Tuning a nanobody against a bacterial GIY-YIG protein

A tyrosine on a strand of the target, touched by both CDR1 and CDR2 of the starting nanobody, is the landmark of this site. The target is a bacterial GIY-YIG domain-containing protein, possibly just one domain of it. All structures and binding changes here are computed, and none has been confirmed by measurement.

Target sequence: MNYVYILKCVDGTLYTGWTNNLEKRLKAHSSGKGAKYTRCRLPVELVYYEVYEDKISAMKREYEIKKLKRNEKLELIKK

Starting nanobody: QVKLQESGGGLVQPGESLTLSCAVSVRDFSIYILGWYRQAPGKQREMVASIFPGGTTNYLDSVKGRFTVSRDNTKNTVKLQMNSLKPEDTAIYYCNADARLYGRRYNYWGQGTQVTVSS

Structure prediction before any mutation:
Amino acid sequence: MNYVYILKCVDGTLYTGWTNNLEKRLKAHSSGKGAKYTRCRLPVELVYYEVYEDKISAMKREYEIKKLKRNEKLELIKK
Amino acid sequence: QVKLQESGGGLVQPGESLTLSCAVSVRDFSIYILGWYRQAPGKQREMVASIFPGGTTNYLDSVKGRFTVSRDNTKNTVKLQMNSLKPEDTAIYYCNADARLYGRRYNYWGQGTQVTVSS
């Protein structure tokens, strides 16, 4: 399974990523071994995710979500 | 056919413990957020505890330190360990499973199990 996810950082900013192993990826983020963006903004919280069986669909969706404005991302999180 | 079946409810004295269990017959159990909700008579249903696929947990403030949610992805179960029970914990407790797969939301509820803490 492929996960497209949004993290809420300590400064309130939102980070979008994808992974095929959500538990391992969240541990990496929380331990400071994740992305450069999140390392300076710990702690982070998983606030949204979507699931896809194939990588291509997940990568397309990650790209789409990254282009959303903040208010549009917040609308996803609410739903 | 999807089924969520809660068990482990009952009548207890203040300060006692209960373990709720929910058997969840979904495909791909590991992709779901699993949660416990409760509803007391005359009150709105409230989230008590949740656990994400990545293992992140969330708790209602009034149960933090007393309740622990866990999941077993091999047995397709979610459990709620309830310690130091109080009369205000009296409610019907519901199991929930929620995920989005290819943009479609799959949201399932159990029928509930009664927890009663005598006053």
């Amino acid at each position: 399974m492929n996960y497209v996810y949004i993290l809420k950082c300590v400064d309130g900013t939102l980070y979008t990523g994808w992974t095929n192993n959500l538990e391992k990826r969240l541990k990496a983020h929380s331990s400071g071994k994740g992305a450069k963006y999140t390392r300076c903004r710990l702690p982070v919280e998983l606030v949204y995710y979507e699931v896809y069986e194939d990588k291509i669909s997940a990568m397309k969706r990650e790209y789409e979500i990254k282009k959303l404005k903040r208010n549009e991302k917040l609308e996803l999180i609410k739903k | 056919q999807v089924k969520l079946q809660e068990s482990g409810g009952g009548l207890v004295q203040p300060g006692e413990s209960l373990t709720l269990s929910c058997a969840v017959s979904v495909r791909d159990f590991s992709i779901y957020i699993l949660g416990w909700y409760r509803q007391a008579p005359g009150k709105q249903r409230e989230m008590v505890a949740s656990i994400f696929p990545g293992g992140t947990t969330n708790y209602l403030d009034s149960v933090k330190g007393r309740f622990t949610v866990s999941r077993d992805n091999t047995k397709n179960t979610v459990k709620l360990q309830m310690n130091s029970l109080k009369p205000e914990d009296t409610a019907i407790y519901y199991c929930n499973a929620d995920a989005r797969l290819y943009g479609r939301r799959y949201n399932y509820w159990g029928q509930g199990t009664q927890v009663t803490v005598s006053s």

Residues are numbered sequentially along each chain, not by an antibody scheme. The landmark is target Tyr49, in a strand running from Glu45 to Tyr52. Nearby on the target are Met1, Tyr3, a helix bearing Leu22, Glu23 and Leu26, and a loop with Glu53 and Asp54. Mutations are always in the binder, and each mutant is built from and compared with the best design so far.

What happens when F52Y and G54N in CDR2 are combined with A99V in CDR3? The mutant comes out ahead in the prediction and becomes the best design so far. Binder Tyr52 rests on target Leu46 and Tyr49, as the phenylalanine did. Gly54 only grazed the target helix, whereas Asn54 lies against its Leu22 and Glu23. Ala99 scarcely reached target Tyr49, while Val99 meets target Val51. Larger side chains plausibly fill empty space, but no single mutation can take the credit.

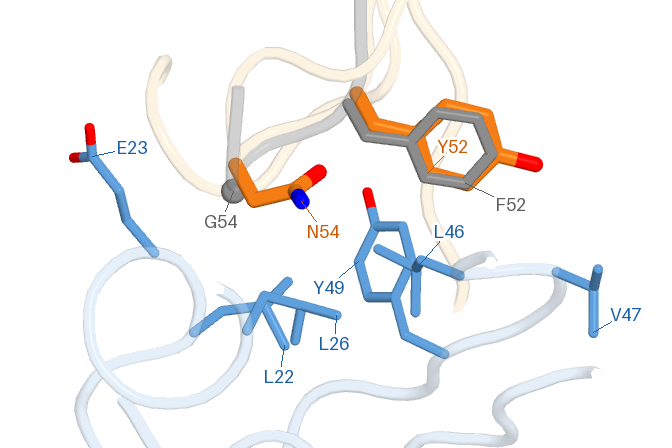
F52Y and G54N near target Leu22, Glu23, Leu46 and Tyr49, with old side chains gray, new ones orange and target residues blue. Dashes in these pictures mark polar contacts in a single prediction; only those that persist from model to model count as bonds in the text.

How does S30N in CDR1 fare? Predicted affinity is essentially unchanged, and the mutation is not kept. Serine and asparagine both just brush target Tyr3. Binder Asp28 is no longer close to the like-charged target Glu53, but this brings no evident benefit.

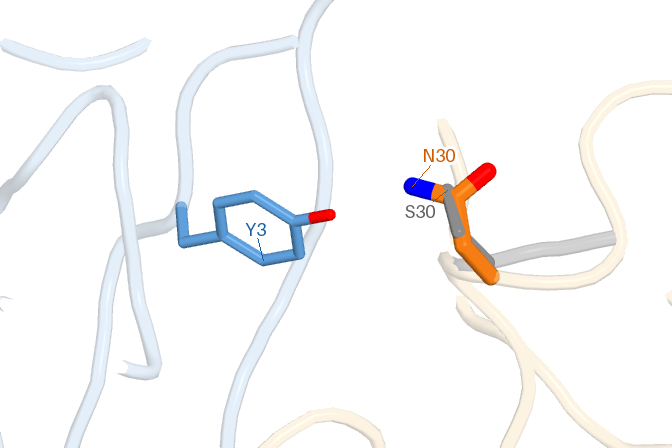
S30N beside target Tyr3.

What does I31L, also in CDR1, do? The mutant ranks far lower and is dropped. Ile31 touches target Met1 and Val51 and makes a backbone hydrogen bond to Tyr49. Leucine keeps Met1 and the bond but loses Val51. Elsewhere, binder Asp28 leaves target Met1 and Glu53, and binder Pro53 leaves target Leu22, although binder Tyr52 gains a hydrogen bond to the backbone of target Val47. Leucine is the same size as isoleucine but branches farther from the backbone, so shape is the likely issue.

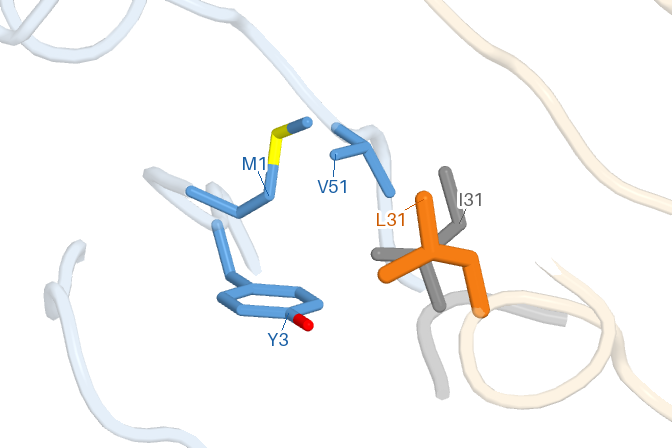
I31L with target Met1, Tyr3 and Val51.

What is the effect of a positive charge at position 30, with S30R? The ranking holds about level, so serine stays. Despite its length, arginine makes no more than the same glancing contact with target Tyr3.

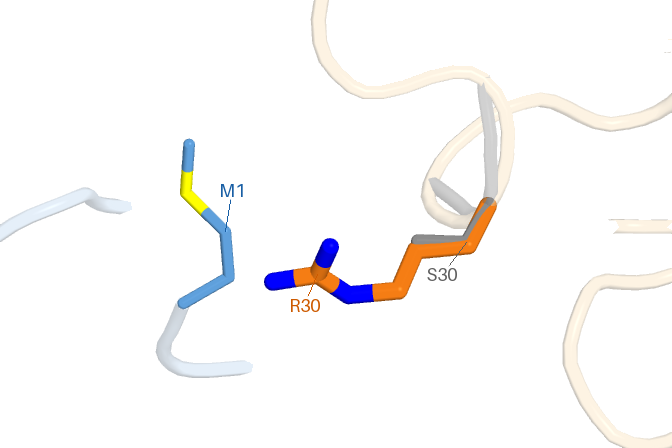
S30R with target Met1.

How does G103V in CDR3 compare? The model finds it about as likely to bind, and it is not adopted. Gly103 skims target Tyr52, and valine has no consistent target contact, so its added hydrophobic surface appears to go unused. Binder Asp28 again parts from target Glu53 without apparent gain.

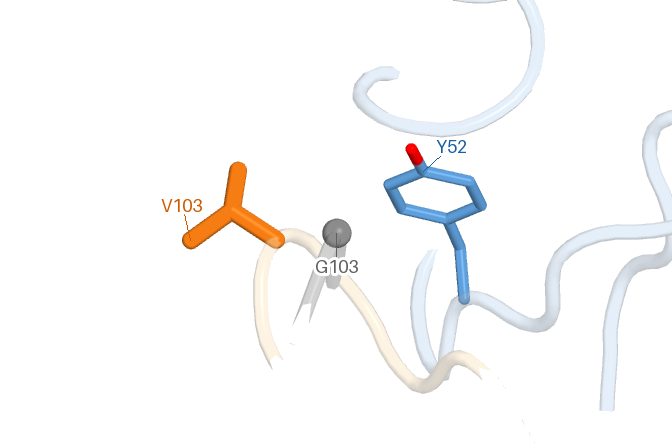
G103V near target Tyr52.

What if S30G removes the side chain at position 30? The prediction hardly moves, and the best design so far stands. Glycine stays on the fringe of target Tyr3, which suggests that the serine hydroxyl contributes little.

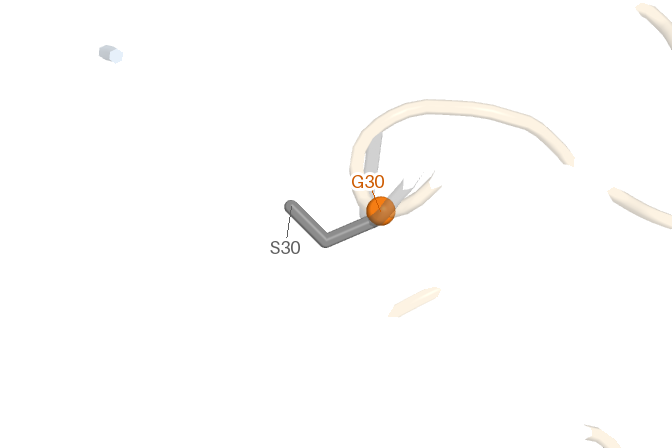
S30G, with no target residue near enough to be drawn.

What follows from making I31T, P53L and R100D together, one in each CDR? Predicted affinity decreases sharply, and all three are discarded. Beforehand, Ile31 lies on target Met1 and Val51, and binder Pro53 on target Leu22 and Tyr49. Arg100 lies along target Tyr48, Glu50 and Lys79 and pairs its backbone with that of Val51. The mutant cannot be placed reliably on the target, so its contacts are unknown. Threonine is less hydrophobic than isoleucine, leucine lacks proline's rigidity, and aspartate could put a negative charge near target Glu50. Any of these might be responsible.

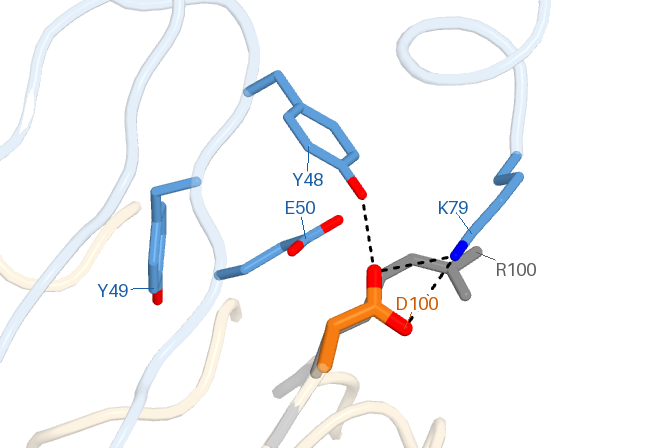
R100D with target Tyr48, Tyr49, Glu50 and Lys79.

Where does the combination of N54L, L101F and Y102F land? It comes out far behind in the prediction and is set aside. Leu54 adds target Leu26 to the helix contacts, and Phe101 reaches target Met1 and Glu53 as well as Val51. Phe102 keeps the backbone pairing with target Val51 and the contact with Tyr52 and Glu53, but lacks the tyrosine's hydrogen bonds to target Glu53 and Asp54. Binder Ile31 also loses target Met1, and binder Pro53 loses target Leu22. The added hydrophobic bulk may unseat its neighbors, though the cause cannot be assigned to one mutation.

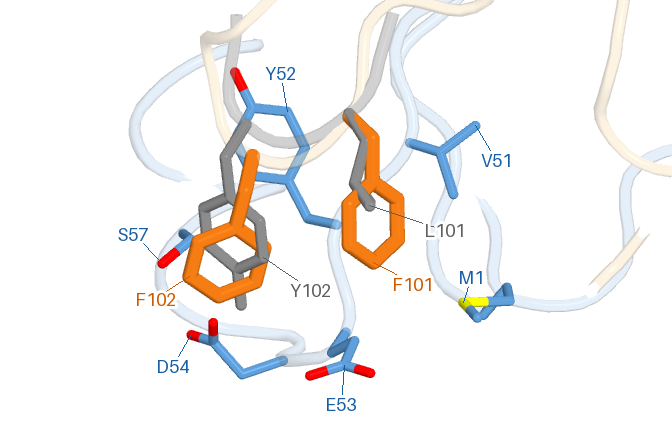
L101F and Y102F with target Met1, Val51, Tyr52, Glu53 and Asp54.

What comes of I33L in CDR1? Predicted affinity increases, and Leu33 is carried forward. Both residues press on target Tyr49 and hydrogen bond to it through their backbone. The visible gains are in CDR2, where binder Pro53 picks up target Tyr3 and Asn54 picks up target Leu26. The loops may settle a little differently, but the contacts of residue 33 itself do not explain the result.

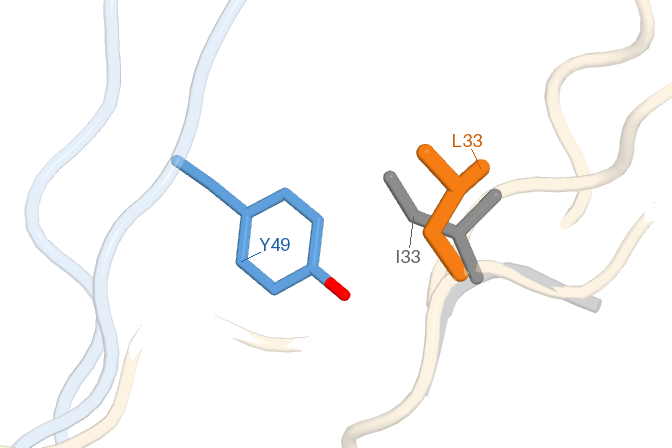
I33L against target Tyr49.

How does N58S in CDR2 turn out? It ranks about the same, so asparagine is retained. Asn58 has only a marginal contact with target Glu45, and the shorter serine has no lasting one. There seems to be little to lose here.

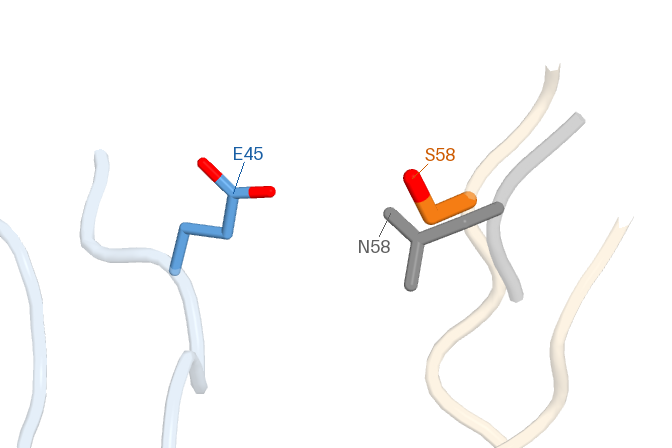
N58S near target Glu45.

What does Y102Q do at the CDR3 contact with the target loop? By the model, this mutant is more likely to bind, and it becomes the best design so far. Glutamine preserves the backbone pairing with target Val51, the contact with target Tyr52 and Glu53, and a hydrogen bond to the Glu53 backbone. It gives up the tyrosine's bonds to target Asp54, which therefore look dispensable. A slimmer residue may sit more easily here, but no new contact accounts for the gain.

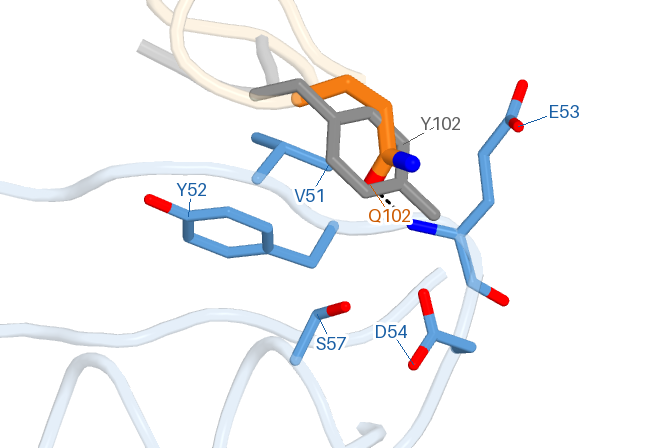
Y102Q with target Val51, Tyr52, Glu53 and Asp54.

How does an aromatic ring at position 31, from I31F, compare? The mutant ranks lower, and isoleucine remains. Like leucine, phenylalanine keeps target Met1 and the backbone bond to Tyr49 but loses Val51. Binder Pro53 also comes away from target Tyr3 and Leu22, and Val99 from target Tyr49. Both replacements suggest that isoleucine's shape matters more than hydrophobicity alone.

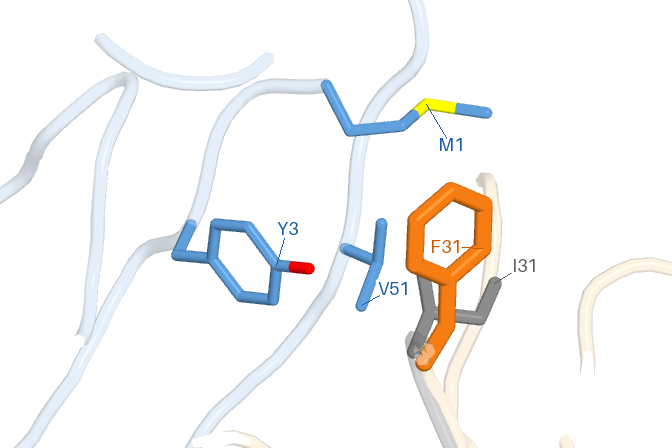
I31F with target Met1, Tyr3 and Val51.

What does S30R do now that Leu33 and Gln102 are in place? Predicted affinity again stays about the same, and the mutation is left out. Arginine, like serine, only grazes target Tyr3.

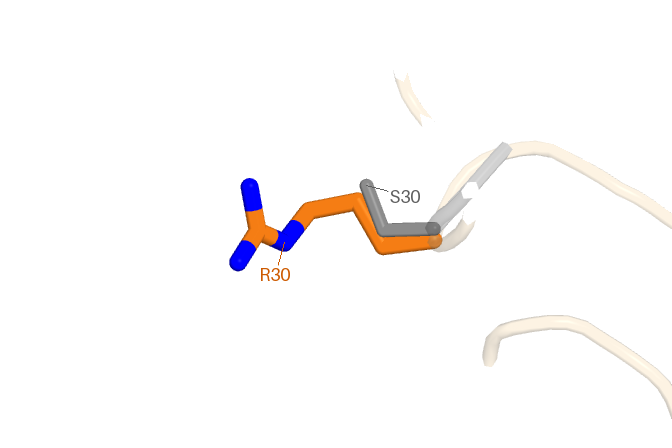
S30R, with no target residue within drawing range.

And what about S30T? It comes out roughly even in the prediction and is not kept. Threonine's extra methyl group leaves the faint contact with target Tyr3 as it was. Position 30 appears too peripheral for its side chain to matter.

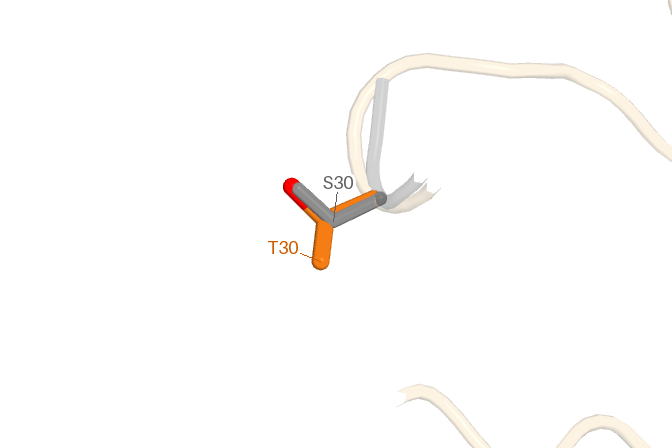
S30T, shown without target residues because none is close enough.

What happens when Q102G strips the side chain from position 102? The model sees little difference, and Gln102 stays. Glycine loses the contact with target Tyr52 and Glu53 and the hydrogen bond to Glu53, yet keeps the backbone pairing with target Val51. That pairing is probably the main contribution of this position, with glycine perhaps sharing glutamine's advantage of being less bulky than tyrosine.

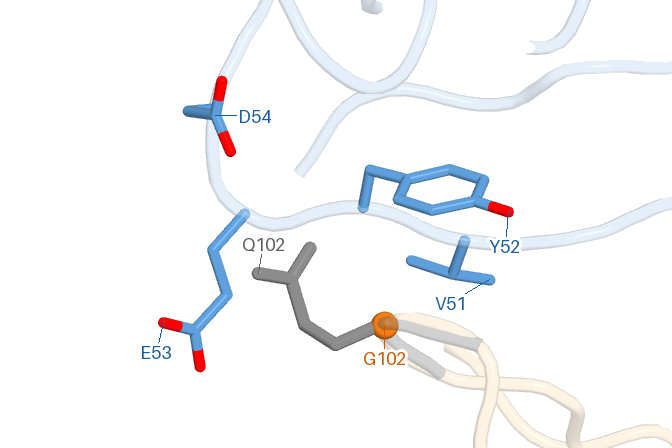
Q102G with target Val51, Tyr52, Glu53 and Asp54.

What is the effect of a negative charge at position 33, with L33E? The ranking is about unchanged, and leucine is kept. Glutamate makes the same backbone bond to target Tyr49 and also lies against it, presumably through its methylene groups. Leucine and glutamate both lack isoleucine's branch next to the backbone, which may matter more here than polarity.

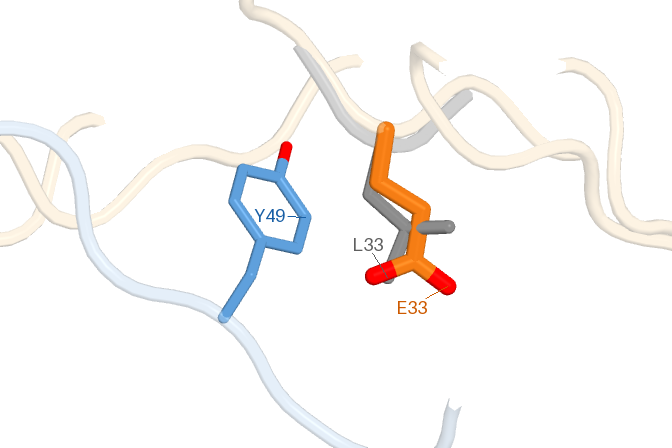
L33E against target Tyr49.

The best design overall carries I33L, F52Y, G54N, A99V and Y102Q. It ranks far higher than the starting nanobody, and its interface is predicted with confidence.

Final nanobody: QVKLQESGGGLVQPGESLTLSCAVSVRDFSIYLLGWYRQAPGKQREMVASIYPNGTTNYLDSVKGRFTVSRDNTKNTVKLQMNSLKPEDTAIYYCNADVRLQGRRYNYWGQGTQVTVSS

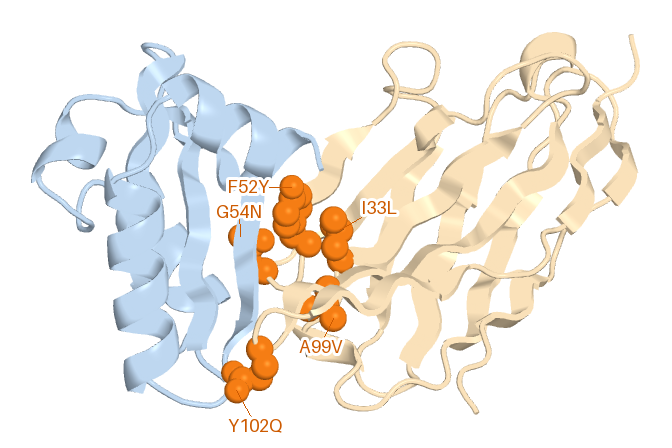
The final complex, with the target pale blue, the binder pale orange and side chains that differ from the start as orange spheres.

The predictions favor a binder that grips the target strand through backbone hydrogen bonds, from binder positions 31 and 33 to Tyr49 and from 100 and 102 to Val51. Position 31 is best as isoleucine, touching target Met1 and Val51. Position 33 favors leucine against Tyr49 and tolerates glutamate, while 102 does well with glutamine or glycine and needs no ring.

Around this core, the favored design uses binder Tyr52 to cover target Leu46, Val47 and Tyr49 and to hydrogen bond to the Val47 backbone. Binder Pro53 meets target Tyr3, Leu22 and Tyr49, and Asn54 lies on the helix. Val99 and Leu101 supply aliphatic contact with target Val51, and Arg100 runs along target Tyr48 and Glu50. These residues were changed only in groups, so their individual needs are less certain.

The mutations tried at positions 30, 58 and 103 make little predicted difference. The model argues against leucine or phenylalanine at 31, against combining I31T, P53L and R100D, and against adding hydrophobic character at 54, 101 and 102 all at once.